Designing an antibody Fv against Veg protein

The target is the Veg protein from Candidatus Limadaptatus: MRDSGKSILETKDGVRRLKGVPLLVRIDSGRGKTTVVRGRVDGVFPAVFTLRLDNGEIRSFSYSDVHTRGVMFLPPDDDKT

The starting Fv, with its heavy (HC) and light (LC) chains each numbered sequentially: VH: EVQLVESGGGLIQPGGSLRLSCAASGLTDKYYYMHWVRQAPGKGLEWVSVLTYRGRIKYADSVKGRFTISRNNSKNTLYLQMNSLRAEDTAIYYCARYGGSSDGSWGQGTLVTVSS VL: DIQMTQSPSSVSASVGDRVTITCRASQGVDVWLAWYQQKPGKAPQLLIYAASILQSGVPPRFSGSGSGTDFTLTITSLQPEDFASYYCQQRVYKSPRTFGGGTKVEIK

Co-folded model of the target and the binder:
Amino acid sequence: MRDSGKSILETKDGVRRLKGVPLLVRIDSGRGKTTVVRGRVDGVFPAVFTLRLDNGEIRSFSYSDVHTRGVMFLPPDDDKT
Amino acid sequence: EVQLVESGGGLIQPGGSLRLSCAASGLTDKYYYMHWVRQAPGKGLEWVSVLTYRGRIKYADSVKGRFTISRNNSKNTLYLQMNSLRAEDTAIYYCARYGGSSDGSWGQGTLVTVSS
Amino acid sequence: DIQMTQSPSSVSASVGDRVTITCRASQGVDVWLAWYQQKPGKAPQLLIYAASILQSGVPPRFSGSGSGTDFTLTITSLQPEDFASYYCQQRVYKSPRTFGGGTKVEIK
Repeated sequence: MRDSGKSILETKDGVRRLKGVPLLVRIDSGRGKTTVVRGRVDGVFPAVFTLRLDNGEIRSFSYSDVHTRGVMFLPPDDDKT
Repeated sequence: EVQLVESGGGLIQPGGSLRLSCAASGLTDKYYYMHWVRQAPGKGLEWVSVLTYRGRIKYADSVKGRFTISRNNSKNTLYLQMNSLRAEDTAIYYCARYGGSSDGSWGQGTLVTVSS
Repeated sequence: DIQMTQSPSSVSASVGDRVTITCRASQGVDVWLAWYQQKPGKAPQLLIYAASILQSGVPPRFSGSGSGTDFTLTITSLQPEDFASYYCQQRVYKSPRTFGGGTKVEIK
């Protein structure tokens, strides 16, 4: 794909701009299993980034997980629970 | 692949009512936002209403009290009930979604013309 | 309600040009800003969400930046298929999902 490497780099830049922003995270765990949790981008590293989820979990993902929509960032929906 | 198809548009007199439908196919999960967006002839996009994945509803001020968004989950269909229609409601009405597996999906639109 | 002021309303450009489109929100929207492309007679298509994250399949000549109230869509090296109208939309939950007025990119 002519844009794969450049799209990953722009995805990394986009994720870096999300550091500390409260958001909903949609995570596709495979086999049709999808969860939506509150959290924020915690660390941004050369090959991966970390999410700090409100449920106490810290998860690491590659930038390709965002590019392929395994991880999506959504605006908070004003639900405080 | 998610596909969205709008229907129910047509010609109606001012004060009349129409119900638009947006049939969705290919949905793989329920974590998405659905909204109605309209575009008057030769004009820009105007947001009309949203239904969030947790079931919250918001409307544009221009339609509040006249339009009602709803969903039939068993038919994967979104509705827009439009009452007390006015000439300025004339537009192509799109349904659209984001936040799901096929984020950014839009239908092709259905035309509503409100004219005497 | 959050008003989105988009500029310019139109731009004439040549293939290969750099095009910059701006949106200003009347209140802060954090990063919850999307950009859409619409070709005549077609439904809009999502280009960018969360201010700067490219939708899958979008060429890297498109980029978005900004947060808070000021946002920019940039097209580097404009291509023939990029002549279209572009809209920003804020997606903050507690506010209507308002659009900017649009920018028509025309061939010079």

All structures and binding changes described here are computed predictions, not measurements.

1. With HC Y31P, HC G100R and LC R91V together, predicted binding stays about where it is in the starting design. HC Tyr31 lies against the target's Thr34 and Val36, and proline gives up both. HC Arg100 and LC Val91 only graze the target, like the residues they replace. Elsewhere, HC Asp29 loses its salt bridge to target Arg26, and LC Tyr49 takes over from HC Asp103 against target Met72. These losses carry no clear net cost, but with nothing gained, the starting design remains the running best.

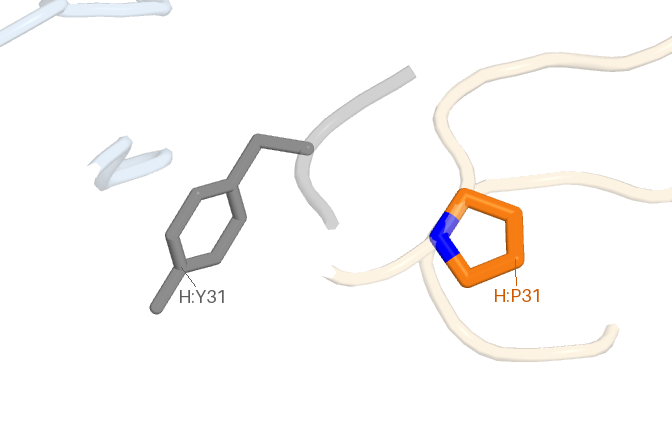
HC Y31P, with the old binder laid onto the new pose and the old side chain in gray and the new in orange; target residues, blue in these close-ups, are too distant to appear. Throughout, dashed lines are the polar contacts of just the one model drawn; the description keeps to bonds found in a majority of the models.

2. Binding with LC Y49W is predicted to hold. This framework tyrosine brushes the target's Val66, Met72 and Phe73, and tryptophan makes similarly light contact with Leu18 and Phe73. The pose shifts: HC Tyr33 and HC Arg56 reach target Asp77 and Asp78, while LC Val31 leaves Leu18 and LC Ile53 leaves Phe73. The larger ring seems merely to trade contacts, and it is not kept.

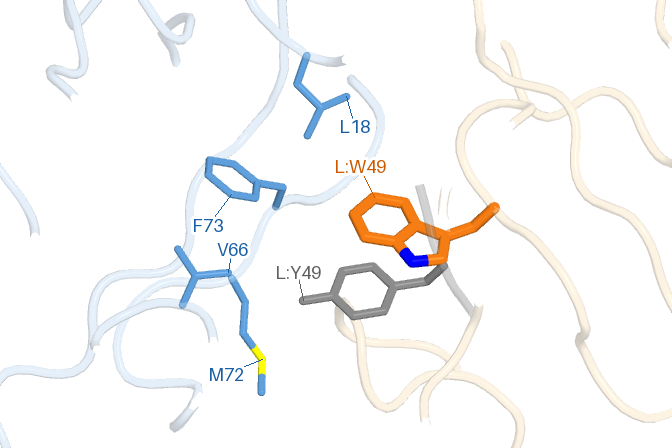
LC Y49W with target Leu18, Val66, Met72 and Phe73.

3. As a result of LC Y49F and LC Y93R, predicted affinity drops sharply. LC Tyr93, in CDR-L3, normally rests along the target's Pro76, Asp77 and Asp78. Arginine might seem a natural partner for that acidic stretch, but it lacks the ring that packs there. The variant has no reliable pose, so there are no new contacts to read, and the loss could come from either replacement. Both tyrosines stay.

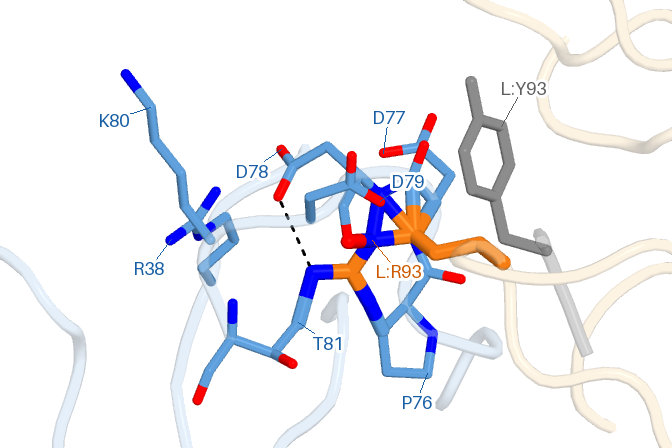
LC Y93R with target Arg38 and the stretch from Pro76 to Thr81.

4. In the LC I53F variant, predicted recognition of the target is better. Isoleucine at this CDR-L2 position packs against the target's Gly14 and Phe73. Phenylalanine keeps both and adds Val15, Leu18 and Val66, covering a hydrophobic patch where helical residues meet a strand. Glycine's lack of a side chain probably leaves room for the flat ring, and fuller burial of the patch is the likely source of the gain. Across the interface, HC Arg54 picks up a salt bridge to target Asp78 but also comes close to the like-charged Arg38. This variant becomes the running best.

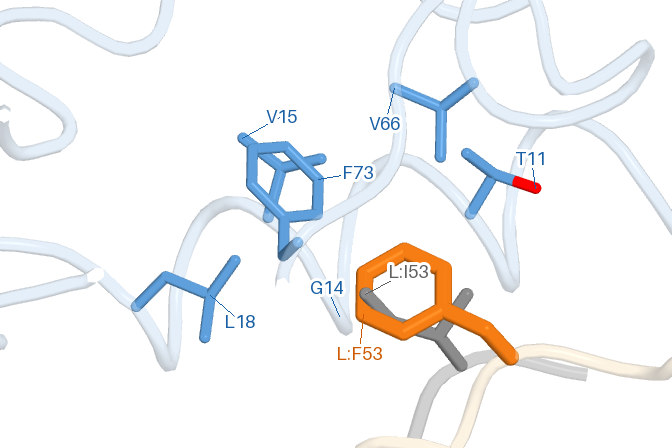
LC I53F with target Thr11, Gly14, Val15, Leu18, Val66 and Phe73.

5. For HC K30D with LC L54F, the model expects binding to rise. Neither lysine nor aspartate at HC 30 makes a lasting contact. LC Leu54 forms a backbone hydrogen bond to target Arg69, whereas phenylalanine packs against Glu10. HC Arg54 and HC Arg56 also move from target Asp78 toward Asp79, with HC Arg56 forming a salt bridge there. The new ring contact may help, as may the change in charge at HC 30, but the two cannot be separated. Both are carried forward.

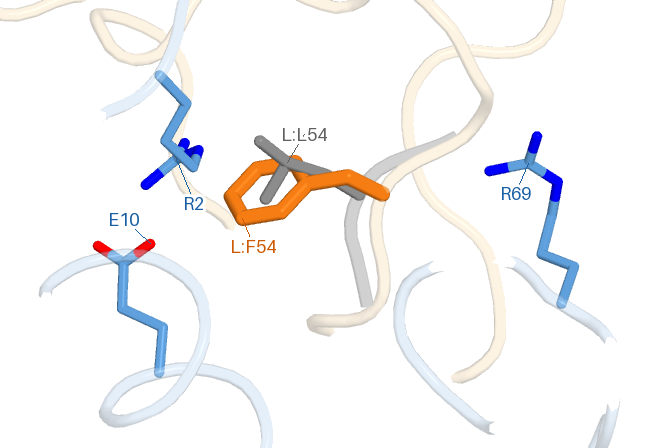
LC L54F with target Arg2, Glu10 and Arg69.

6. With LC F53L and LC F54L, predicted binding goes down steeply. LC Leu53 reaches only the target's Gly14 and Phe73, as isoleucine did, and gives up Val15, Leu18 and Val66. LC Leu54 hardly reaches Glu10. Although both positions change, the result fits the idea that hydrophobicity alone is insufficient and this surface needs the breadth of a ring. The running best keeps both phenylalanines.

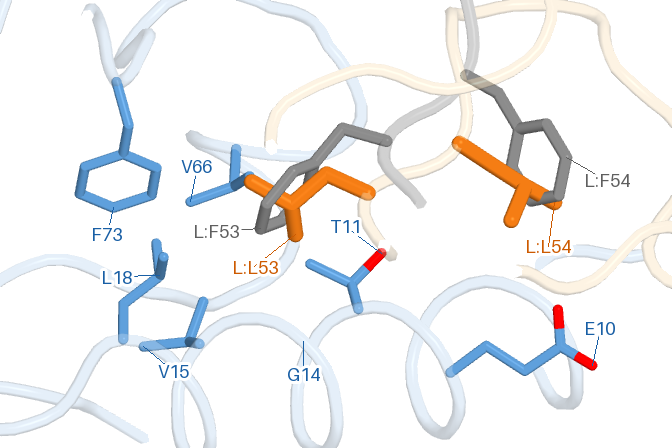
LC F53L and LC F54L with target Glu10, Gly14, Val15, Leu18, Val66 and Phe73.

7. Binding with HC G99S, HC S101G and LC S52G is predicted to worsen. All three sit at the margins before and after: the two CDR-H3 positions near the target's Arg26, Met72 and Leu74, and LC 52 near Arg17. LC Tyr49 loses target Met72 and HC Asp29 loses Thr34, though new backbone hydrogen bonds appear elsewhere. The contacts do not readily explain the decline; moving glycines around may alter the loop conformations. The variant is dropped.

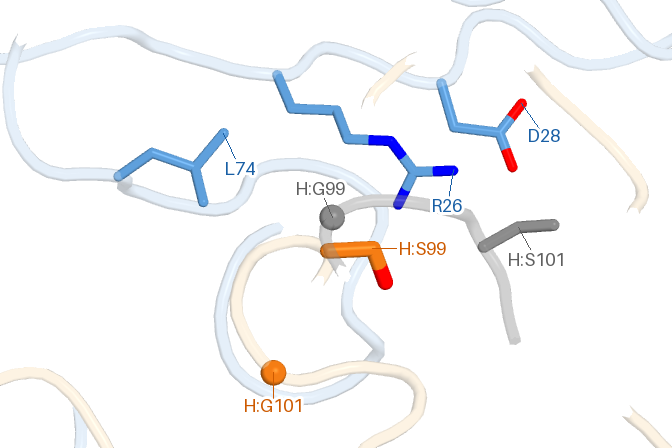
HC G99S and HC S101G with target Arg26, Asp28 and Leu74.

8. As a result of HC Y33W, computed affinity is essentially unchanged. The CDR-H1 tyrosine hydrogen-bonds to target Asp77, while tryptophan packs on Pro75 instead, and HC Arg54 and HC Arg56 lose their packing against Asp79. Ring contact with the proline plausibly compensates for the missing hydrogen bond. Tyrosine is retained.

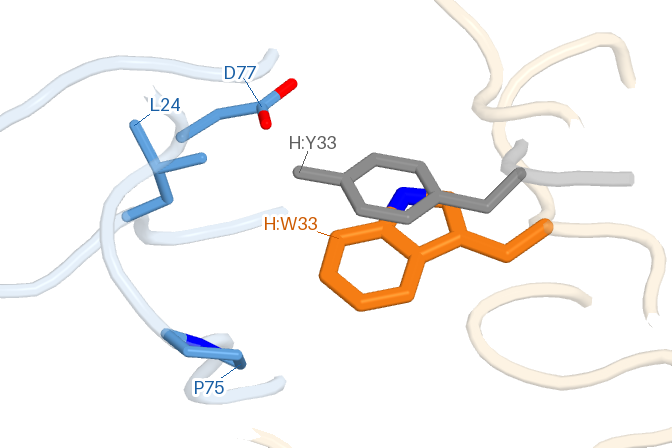
HC Y33W with target Leu24, Pro75 and Asp77.

9. In the variant with HC Y98K and LC R91K, predicted recognition is poorer. HC Tyr98, in CDR-H3, lies against target Pro75, and lysine finds no steady partner. LC 91 only skims that proline with either basic side chain, and LC Tyr93 loses its contact with target Asp77. Aromatic faces pack well on proline rings, so removing the tyrosine is the likelier cause, though it is not tested alone. Neither replacement is kept.

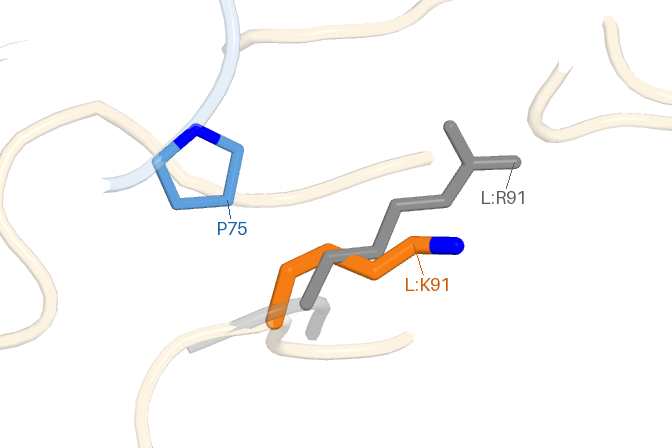
LC R91K with target Pro75.

10. For HC Y31F, HC Y33S and HC G99S, the model expects binding to fall. HC Phe31 preserves the packing on target Val36, and HC Ser99 remains peripheral beside Arg26. The clearest change is at HC 33, where serine appears too short to hydrogen-bond to target Asp77 and offers no ring in exchange. However, HC G99S also appears in variant 7, so it may share the responsibility. The running best stands.

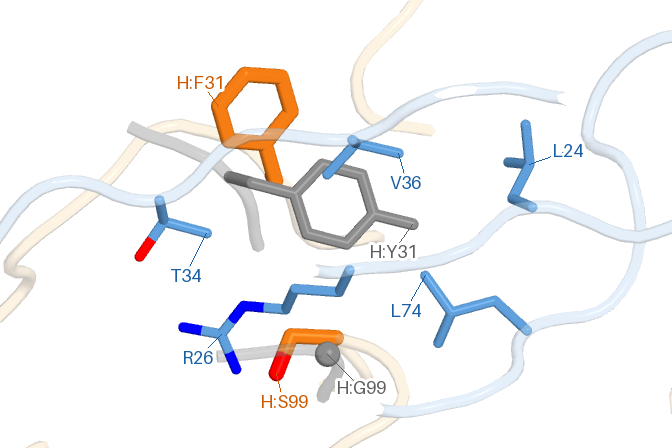
HC Y31F and HC G99S with target Leu24, Arg26, Thr34, Val36 and Leu74.

11. With HC G100S, predicted binding stays put. Glycine and serine both make only glancing contact with the target's Arg26 and Met72, as arginine does in variant 1. This CDR-H3 position appears tolerant but unproductive, and glycine stays.

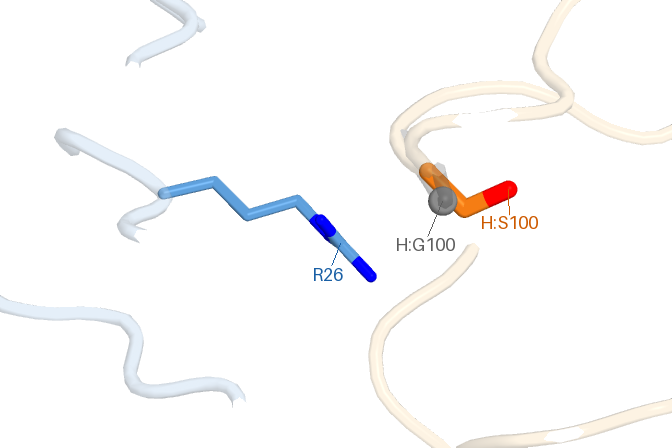
HC G100S with target Arg26.

12. Binding with HC D29S holds in the model. The CDR-H1 aspartate forms a salt bridge with target Arg26 and packs on Thr34; serine loses the bridge and only brushes the threonine. The ion pair seems to contribute little, perhaps because water competes for it. With no advantage, serine is not adopted.

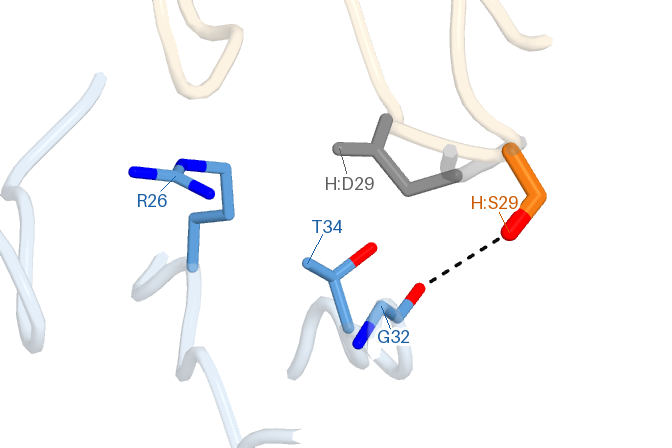
HC D29S with target Arg26, Gly32 and Thr34.

13. As a result of HC R54H, LC R91L and LC V92T, predicted affinity increases. HC Arg54, in CDR-H2, has a salt bridge with target Asp79 but sits close to Arg38. Histidine instead hydrogen-bonds to Arg38, packs on Leu24 and engages Asp77 through packing and hydrogen bonds, including one through the backbone. Nearby, HC Thr52 gains a hydrogen bond to target Asp77, and HC Tyr33 packs on Pro75 and bonds to its backbone. LC 91 still only skims Pro75, and LC 92 stays out of contact. A compact, largely neutral histidine plausibly turns repulsion into a polar network, although its effect is not isolated. All three replacements enter the running best.

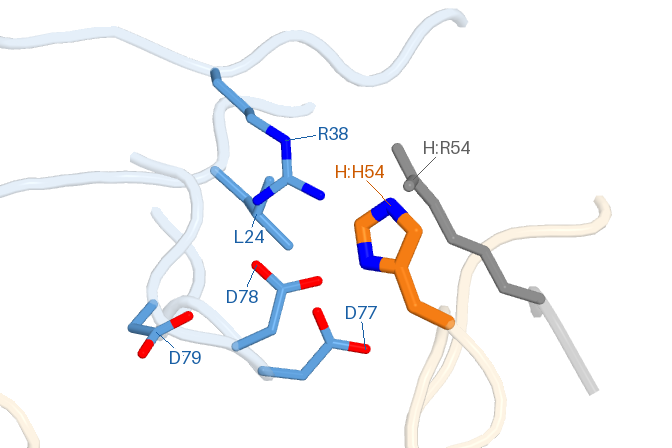
HC R54H with target Leu24, Arg38, Asp77, Asp78 and Asp79.

14. In the variant with HC Y33D and LC F54L, predicted recognition is far poorer. HC Tyr33 packs on the target's Pro75 and Asp77 and hydrogen-bonds to the Pro75 backbone. Aspartate does none of this and brings negative charge toward an acidic segment, while HC His54 loses its backbone hydrogen bond with Asp77. LC Phe54 now has a backbone hydrogen bond to target Arg69, which is absent with leucine. Either replacement could contribute, and both are discarded.

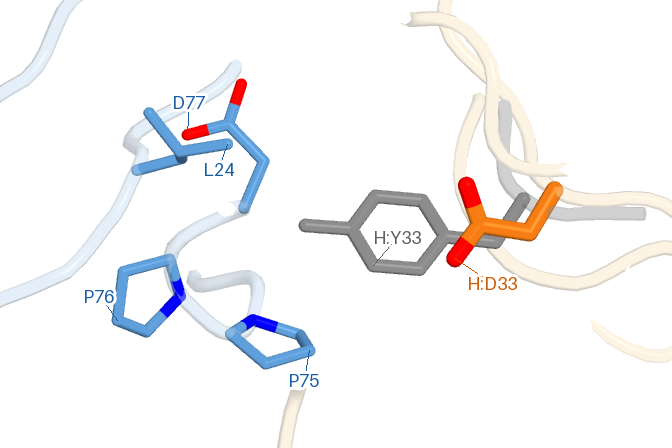
HC Y33D with target Leu24, Pro75, Pro76 and Asp77.

15. For LC V29I, the model expects binding to hold. Neither side chain at this CDR-L1 position makes steady contact with the target, so the extra methylene group presumably has nothing to add. Valine stays.

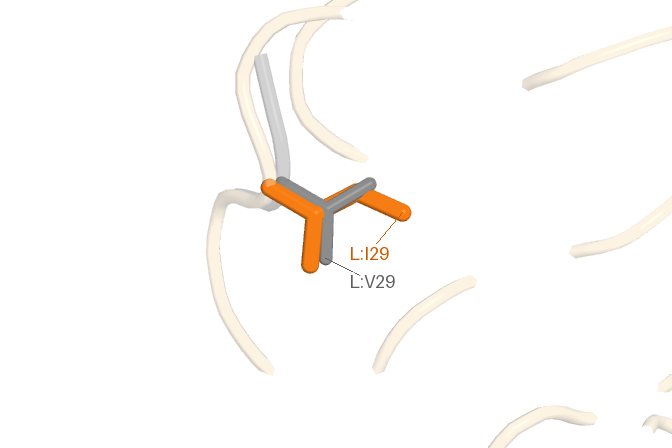
LC V29I, with no target residue near enough to be drawn.

The best design overall is variant 13, which carries HC K30D and R54H with LC I53F, L54F, R91L and V92T. Its interface is confidently modelled, and its predicted binding is far better than that of the starting design.

Its sequence is: VH: EVQLVESGGGLIQPGGSLRLSCAASGLTDDYYYMHWVRQAPGKGLEWVSVLTYHGRIKYADSVKGRFTISRNNSKNTLYLQMNSLRAEDTAIYYCARYGGSSDGSWGQGTLVTVSS VL: DIQMTQSPSSVSASVGDRVTITCRASQGVDVWLAWYQQKPGKAPQLLIYAASFFQSGVPPRFSGSGSGTDFTLTITSLQPEDFASYYCQQLTYKSPRTFGGGTKVEIK

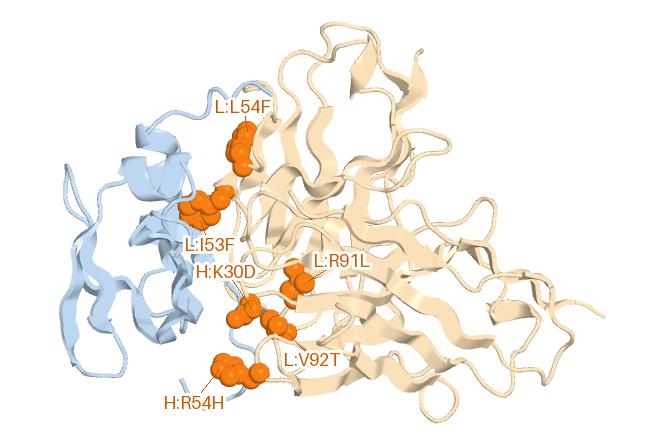
The whole final complex, with the target in pale blue, the binder in pale orange and the side chains that differ from the start as orange spheres.

The predictions favor a binder that covers two main surfaces of this target. One is the hydrophobic patch of Gly14, Val15, Leu18, Val66 and Phe73, which suits phenylalanine at LC 53, the only replacement to improve predicted binding on its own. Phenylalanine is also preferred next door at LC 54, since both variants restoring leucine score far worse, although each has a second change.

The other surface is the target's stretch from Phe73 to Asp79, which favors aromatic rings: tryptophan at LC 32, which is never varied, tyrosines at HC 98 and LC 93, and tyrosine or tryptophan at HC 33. Around target Asp77 and Arg38, the models favor compact hydrogen-bonding side chains such as HC His54 and HC Thr52.

The predictions argue against exchanging these rings for small or charged residues, and probably against placing an arginine beside target Arg38 or reshuffling the CDR-H3 glycine and serine at HC 99 and 101. The replacements tried at HC 29, HC 100 and LC 29 make little difference. Even along the acidic stretch, close packing and well-placed hydrogen bonds appear to count for more than opposite charge.